The binding site on this bacterial DUF4145 domain-containing protein posed a problem of mixed chemistry. Its helices and loops set methionines and aromatic rings among arginines, lysines and glutamates, so a partner had to cover greasy patches without stranding the charges beside them.

Target sequence: MTPFETILNGIESASAHENAVIGAIAMLGWGERILENWNGARGEKPTKSKREGFRLLALHRQGAKGDPSFNACRETCRELVYHHNLILDEPTHVASLERLRMAKMVAKHLCLFVQGKIEEDRLGDFCCSSRPVRTHTRKEDR

Starting minibinder, 79 residues: MSKSKMSYQFSPDATREERYNNLAGFAWVAAKDESPNITEENYDEFMEDFDAYFDENIDDLAPFELAFKFIDLMLEKYA

Computed backbone of the complex, before any changes:
Amino acid sequence: MTPFETILNGIESASAHENAVIGAIAMLGWGERILENWNGARGEKPTKSKREGFRLLALHRQGAKGDPSFNACRETCRELVYHHNLILDEPTHVASLERLRMAKMVAKHLCLFVQGKIEEDRLGDFCCSSRPVRTHTRKEDR
Amino acid sequence: MSKSKMSYQFSPDATREERYNNLAGFAWVAAKDESPNITEENYDEFMEDFDAYFDENIDDLAPFELAFKFIDLMLEKYA
Repeated sequence: MTPFETILNGIESASAHENAVIGAIAMLGWGERILENWNGARGEKPTKSKREGFRLLALHRQGAKGDPSFNACRETCRELVYHHNLILDEPTHVASLERLRMAKMVAKHLCLFVQGKIEEDRLGDFCCSSRPVRTHTRKEDR
Repeated sequence: MSKSKMSYQFSPDATREERYNNLAGFAWVAAKDESPNITEENYDEFMEDFDAYFDENIDDLAPFELAFKFIDLMLEKYA
């Protein structure tokens, strides 16, 4: 289990890397550490398998079984893979550093969500957005 | 360059409500992390702006593209 403080510092360091490709590879690795912590907290040995070519996606699937609230991370995990792939596919693109900034935001969101989820299992309360979910807001009909 | 590395950005089975909740949470956390001027005092106004932006754009933008554009607008608003 990698301390969440270490993971967050790693995400910041990866986002500051002068080489966007190296930063993106590191960012994906930190995503994997986040999901290893989740699976480990559930008493499972983190898988070494890959799903769609990515260990991150296999770790998410492992963690999502039997926990509907963890399904919310599926899109976040896929978005991290997307930015990683975009950077690797076009390493000299003018937007590469902006794409790495976007990858940082996604990875930090994943980290805070998982950290809050683990705490919720012990405290029974809110994670990610720091606000209680209520039916209080009437959203415009969609 | 091979498209086999392209993102798996969207799950076809995520409902509109699931997308909303994920993106709203993401946008709020990311915006607060990016700007010291966005605090818990701003939550209700921020979410009203997000609700409107989500409804206007979710059918025309990729979900996380929507969130990133919204975050940039909020960073300008609260600059």

Each variant was built on the incumbent, the best design so far, and compared with it. All structures and binding effects here were computed, and none is an experimental finding.

## Variant 1: Y43D/F68L

Binder Y43, in helix 2, lay against target R131, while binder F68, in helix 3, nestled among target H83, M102 and M105. Placed in the starting design, Y43D/F68L shifted predicted binding unfavorably. No reliable bound structure emerged. Leucine may have been too small to replace the ring, though the change at 43 could also have been responsible.

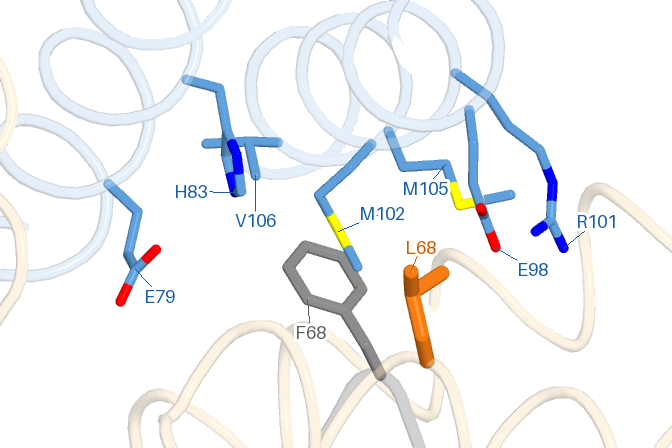
F68L is shown near target H83, M102 and M105, with the old side chain gray, the new one orange and target residues blue. These views use one predicted model apiece and draw its polar contacts as dashes; the discussion ignores those that don't recur across predictions.

## Variant 2: K5F/M6R/F26Y

In the binder's opening loop, K5 had no steady partner and M6 grazed target Y82 and N85. Binder F26, in helix 1, rested on target M105, V106 and H109. K5F/M6R/F26Y was predicted to be a far weaker binder, and its placement was uncertain. Burying tyrosine's hydroxyl in a largely nonpolar patch may have been costly, but that change was not tested alone.

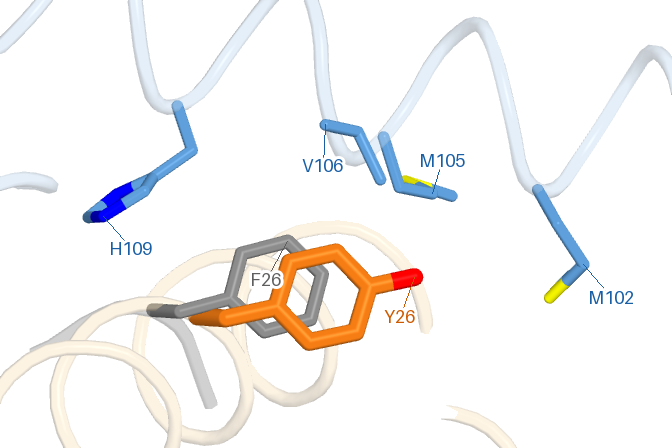
F26Y is shown with target M102, M105, V106 and H109.

## Variant 3: F26T/A30L/D55Y

Binder F26 and A30 both touched target M105, while binder D55 made no lasting contact. Under F26T/A30L/D55Y, predicted affinity fell sharply, leaving no trustworthy complex to inspect. Threonine offers much less nonpolar surface than phenylalanine, and leucine may have crowded a space that suited alanine.

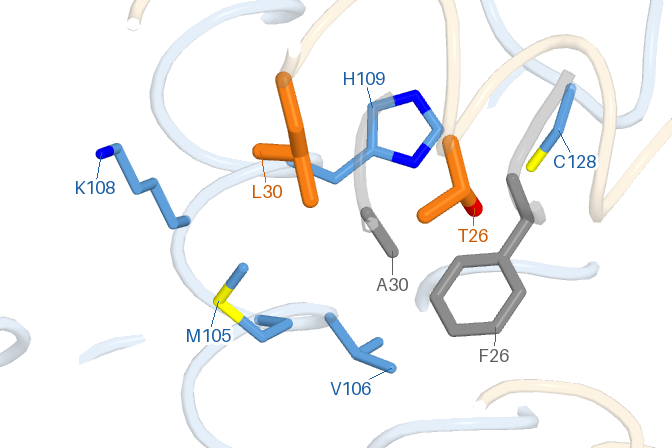
F26T and A30L are shown with target M105, V106, K108 and H109.

## Variant 4: M6L/K69E

Binder M6 brushed target Y82 and N85, and binder K69, in helix 3, had no regular partner. M6L/K69E shifted predicted binding favorably and became the incumbent.

Neither new side chain steadily touched the target. The binder moved, bringing its F68 against target V106 and breaking the salt bridge from its E34 to target K104. These contacts did not clearly explain the gain.

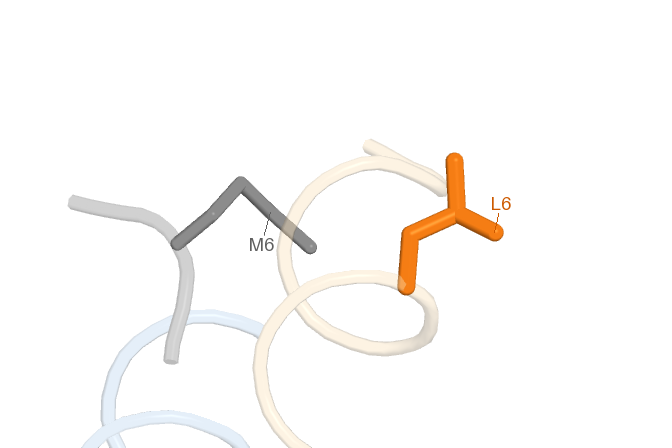
M6L is shown with the old binder laid onto the new pose and no target residue close enough to draw.

## Variant 5: A30L/D33M

Binder A30 now only skimmed target M105, and binder D33, also in helix 1, formed a salt bridge with target K108. A30L/D33M was modelled as a much weaker binder, with no dependable bound arrangement. Methionine cannot replace a charge pair, and A30L had now featured in two large losses, so either the missing charge or the added bulk could have mattered.

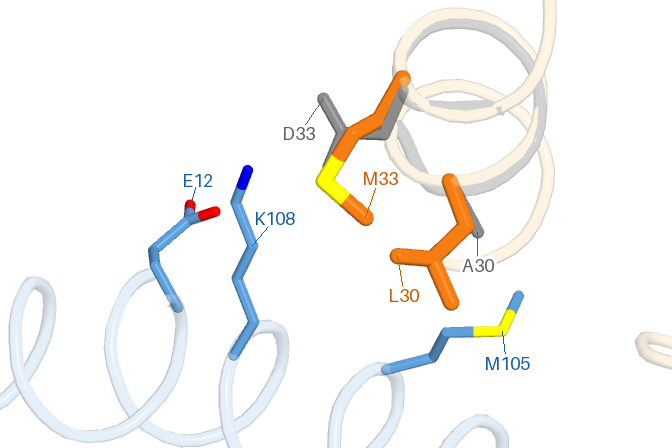
D33M and A30L are laid onto the earlier design's pose beside target E12, M105 and K108.

## Variant 6: N22L/D44E

Binder N22, in helix 1, hydrogen-bonded to target T76 and H109, while binder D44 no longer held a steady contact. Under N22L/D44E, predicted affinity went up, and both changes were carried forward.

The binder repositioned, with L22 against target F70, A72 and F113 and its E44 unengaged. Binder F10 gained contact with target F70 and E75, and binder S11 hydrogen-bonded to the backbone of target S69. In exchange, binder R19 lost its salt bridge to target E75, and binder F64 left target T76 and V106. Covering the aromatic patch probably outweighed these losses, although N22L was not isolated.

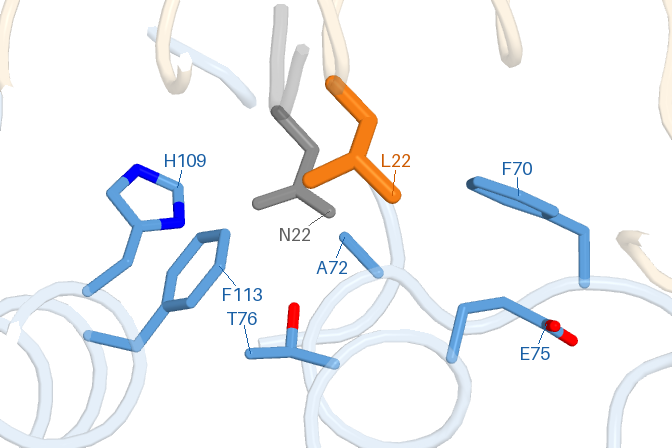
N22L is shown among target F70, A72, T76, H109 and F113.

## Variant 7: S7G/G25D

Binder S7 touched target R78 and Y82 and hydrogen-bonded to the R78 backbone. Binder G25, in helix 1, scarcely reached target H109 and V133. In the incumbent, S7G/G25D shifted computed binding unfavorably.

Binder D25 gained a hydrogen bond to target H109, but G7 only grazed target Y82, and binder F10, S11 and A14 lost contacts at target S69 and F70. Glycine may have loosened the loop enough to outweigh the new bond.

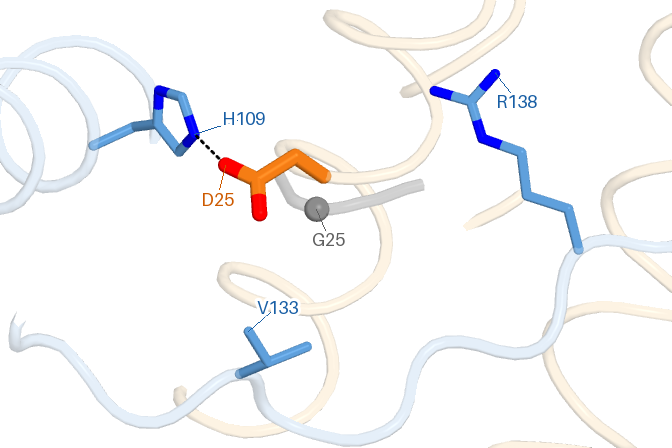
G25D is shown with target H109, V133 and R138.

## Variant 8: M1V/S7K/E34Y

Binder M1 was unengaged, and S7 sat against target R78 and Y82. Binder E34, in helix 1, touched target M105 and paired with target R101 and, once again, K104. M1V/S7K/E34Y was predicted to bind far more weakly.

In the shifted complex, binder K3 met target D89, but V1 and K7 held nothing steadily. Binder Y34 lay on target K104 and M105 without the salt bridges. Removing an acid from this basic patch was a plausible cost, alongside the lost loop contacts.

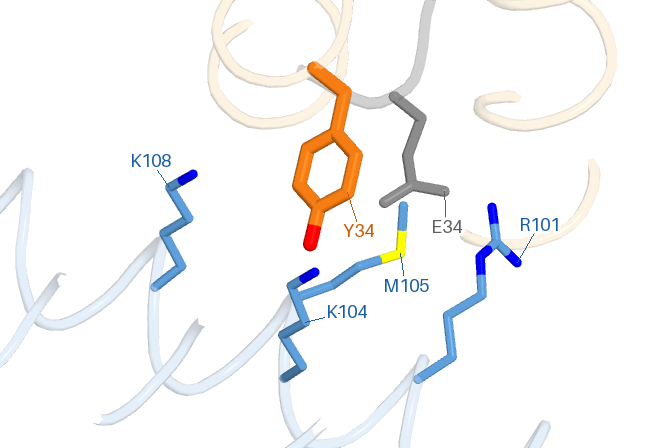
E34Y is shown with target R101, K104, M105 and K108.

## Variant 9: S4R/S7P

Binder S4 lightly touched target Y82, and S7 contacted target Y82 and R78. Under S4R/S7P, predicted affinity held about steady, and the incumbent stayed.

Binder R4 found no partner, while P7 kept the contact with target Y82. The hydrogen bond to target R78 therefore looked dispensable. Proline may have preserved a loop shape or packing that glycine and lysine did not.

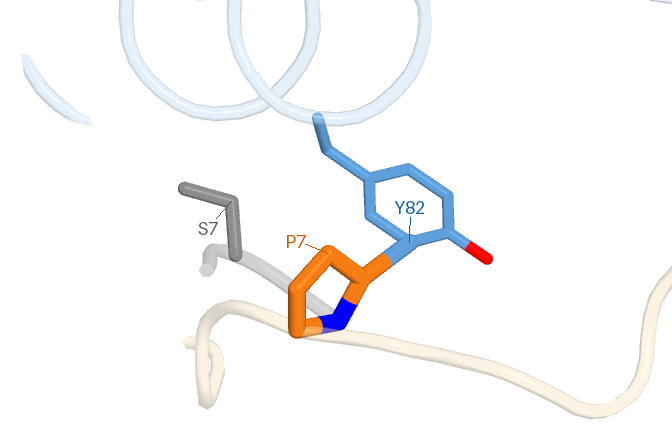
S7P is shown beside target Y82, with the old binder laid onto the new pose.

## Variant 10: M1R/N21D

Binder M1 had no lasting contact, and N21, in helix 1, lay against target H136 and hydrogen-bonded to it. M1R/N21D left predicted binding about where it was and was not kept. Binder R1 stayed free, and D21 touched target K139 instead, suggesting an even trade at the interface's edge.

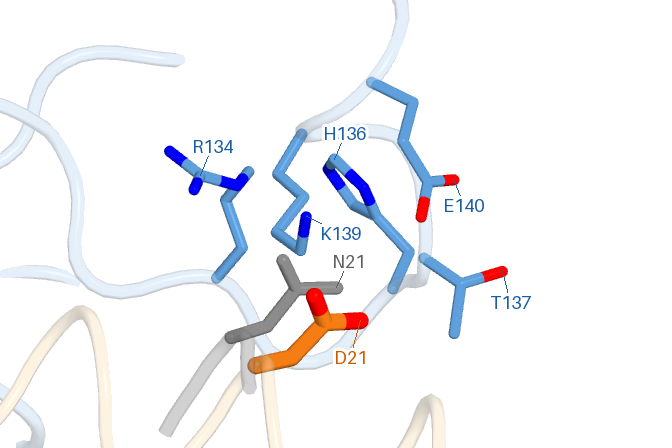
N21D is shown near target R134, H136 and K139.

## Variant 11: K3I/L6F/Y43L

Binder K3 was unengaged, L6 by now rested on target F54 and V81, and binder Y43 grazed target V133 and R134. K3I/L6F/Y43L was a weaker binder in the prediction.

Binder I3 only brushed target N85, L86 and D89, binder F6 skimmed target Y82, and binder L43 had no steady partner. These glancing contacts probably failed to replace the packing of leucine at position 6.

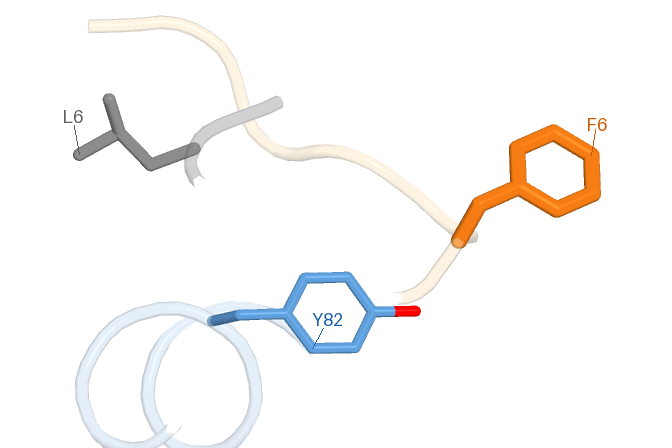
L6F is shown near target Y82, with the old binder laid onto the new pose.

## Variant 12: G25Q/F26L/L75W

Binder G25 just reached target H109 and V133, binder F26 covered target M105, V106 and H109, and binder L75, in helix 3, grazed target R101. Under G25Q/F26L/L75W, computed affinity dropped steeply, and the binder could not be placed reliably.

Tyrosine, threonine and leucine at position 26 had all accompanied large losses. That suggested a close fit for phenylalanine, although each came with other changes.

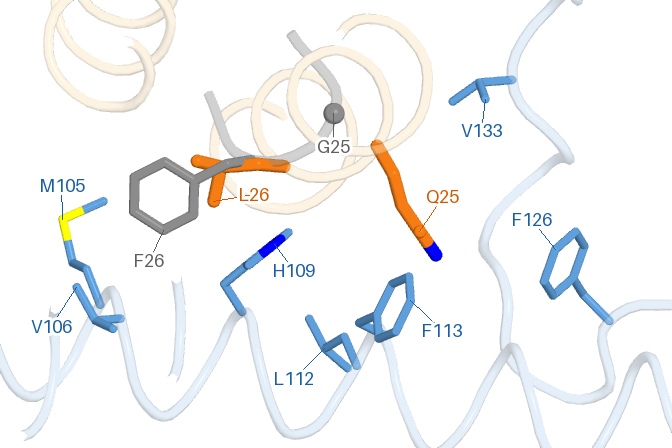
F26L and G25Q are shown with target M105, V106, H109 and V133.

## Variant 13: D13Y/F68G

Binder D13, in the loop, touched target S69, and binder F68 sat among target H83, M102, M105 and V106. In the incumbent, D13Y/F68G shifted predicted binding very unfavorably, with no convincing complex. Glycine removes the whole side chain and tends to destabilize helices, making it the likelier culprit, though D13Y may have contributed.

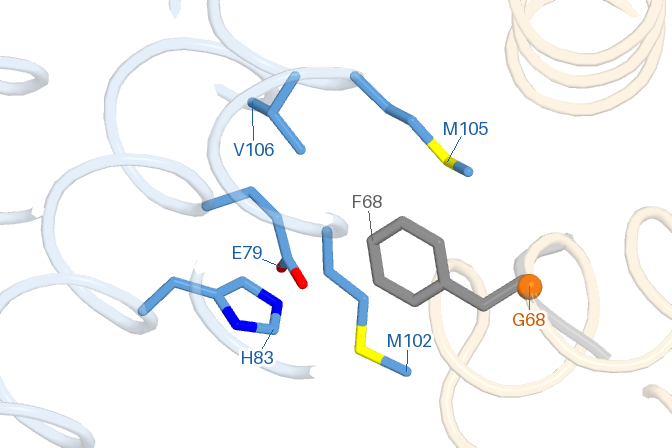
F68G is laid onto the earlier design's pose beside target H83, M102, M105 and V106.

## Variant 14: R19A/G25D/L75E

Binder R19, in helix 1, had no steady partner, G25 skimmed target H109 and V133, and binder L75 brushed target R101. R19A/G25D/L75E was predicted to be a stronger binder and became the incumbent.

The binder shifted, and its D25 lay against target H109 and V133, hydrogen-bonding to H109 and the backbone of target R134. Binder E75 formed a salt bridge with target R101, binder Y43 met target H136, and binder A19 stayed free. The added acids plausibly complemented this basic surface. G25D had also appeared in the unfavorable variant 7, so either S7G caused that loss or aspartate's value depended on its companions.

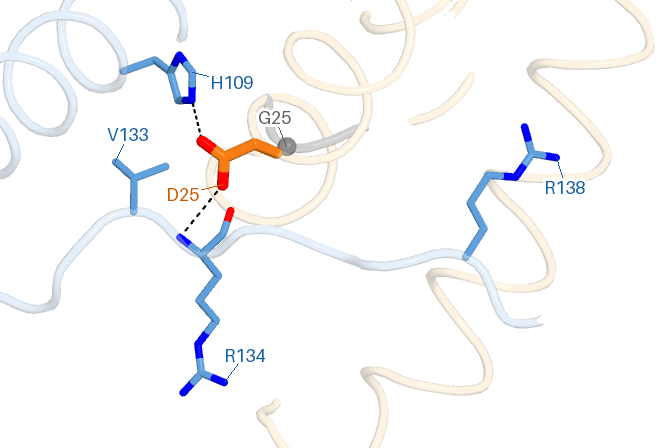
G25D is shown with target H109, V133, R134 and R138.

## Variant 15: E18G/N42D

Binder E18, in helix 1, leaned on target F70, while binder N42, in helix 2, was unengaged. Under E18G/N42D, predicted affinity went down.

Neither new residue held a contact. As the binder moved, its F64 reached target E75 and T76, but its F10, S11 and D13 lost contacts at target S69 and F70. Glycine may have removed support for the neighboring loop.

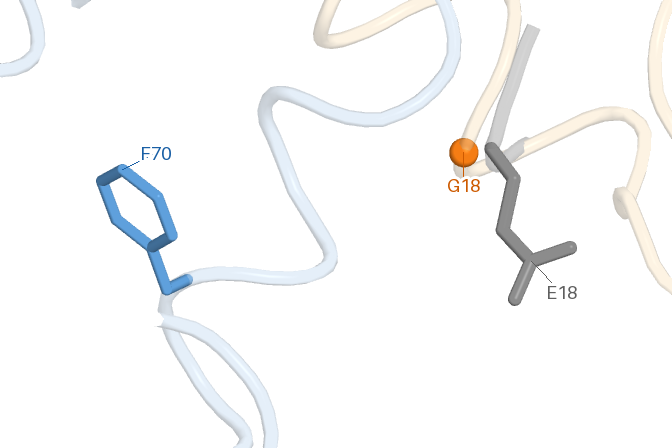
E18G is shown beside target F70.

## Variant 16: F10H/D13A

Binder F10 rested on target F70 and E75, and binder D13 touched target S69. In the incumbent, F10H/D13A shifted modelled binding sharply for the worse.

Binder H10 only grazed target E75, A13 had no partner, and binder S11 lost its hydrogen bond to target S69, although binder F64 gained contact with target E75. The smaller, more polar histidine was probably a poor match for target F70, but the two changes were not separated.

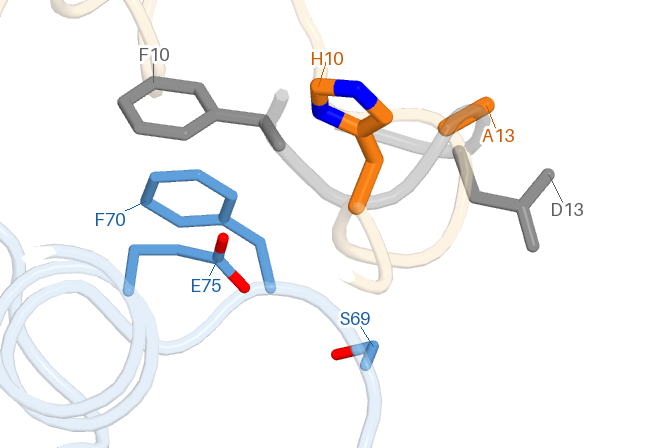
F10H and D13A are shown with target S69, F70 and E75.

## The resulting design

The best design was variant 14, which carried M6L/R19A/N22L/G25D/D44E/K69E/L75E relative to the start. It was predicted to bind far better than the starting design, with a confidently modelled interface.

Final sequence: MSKSKLSYQFSPDATREEAYNLLADFAWVAAKDESPNITEENYEEFMEDFDAYFDENIDDLAPFELAFEFIDLMEEKYA

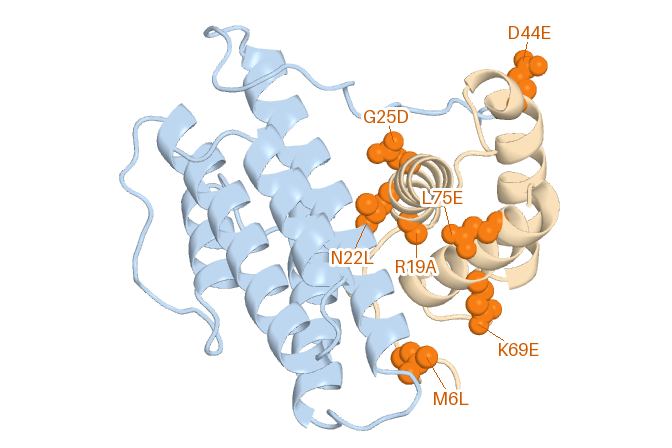
The whole final complex is shown with the target pale blue, the binder pale orange and side chains that differ from the start as orange spheres.

## What this target wanted

The predictions favored a nonpolar center, with phenylalanines at binder positions 26 and 68 around target M105 and V106 and a small alanine at binder position 30. They also favored covering target F70 with binder F10 and L22, supported by A14 and E18. Since changes always came in groups, these preferences were inferences.

Around that center, the favored design matched basic residues with acids. Binder D33 paired with target K108, binder E34 with target R101 and K104, and binder D72 and E75 with target R101. In helix 2, binder E40 met target R134, and binder D51 and D55 met target R138. Binder D25 added hydrogen bonding to target H109 and the R134 backbone.

The binder's opening loop tolerated proline at position 7. The predictions argued against replacing its phenylalanines at 10, 26 or 68, adding bulk at 30, removing the acids at 33 or 34, or putting glycine at 7 or 18.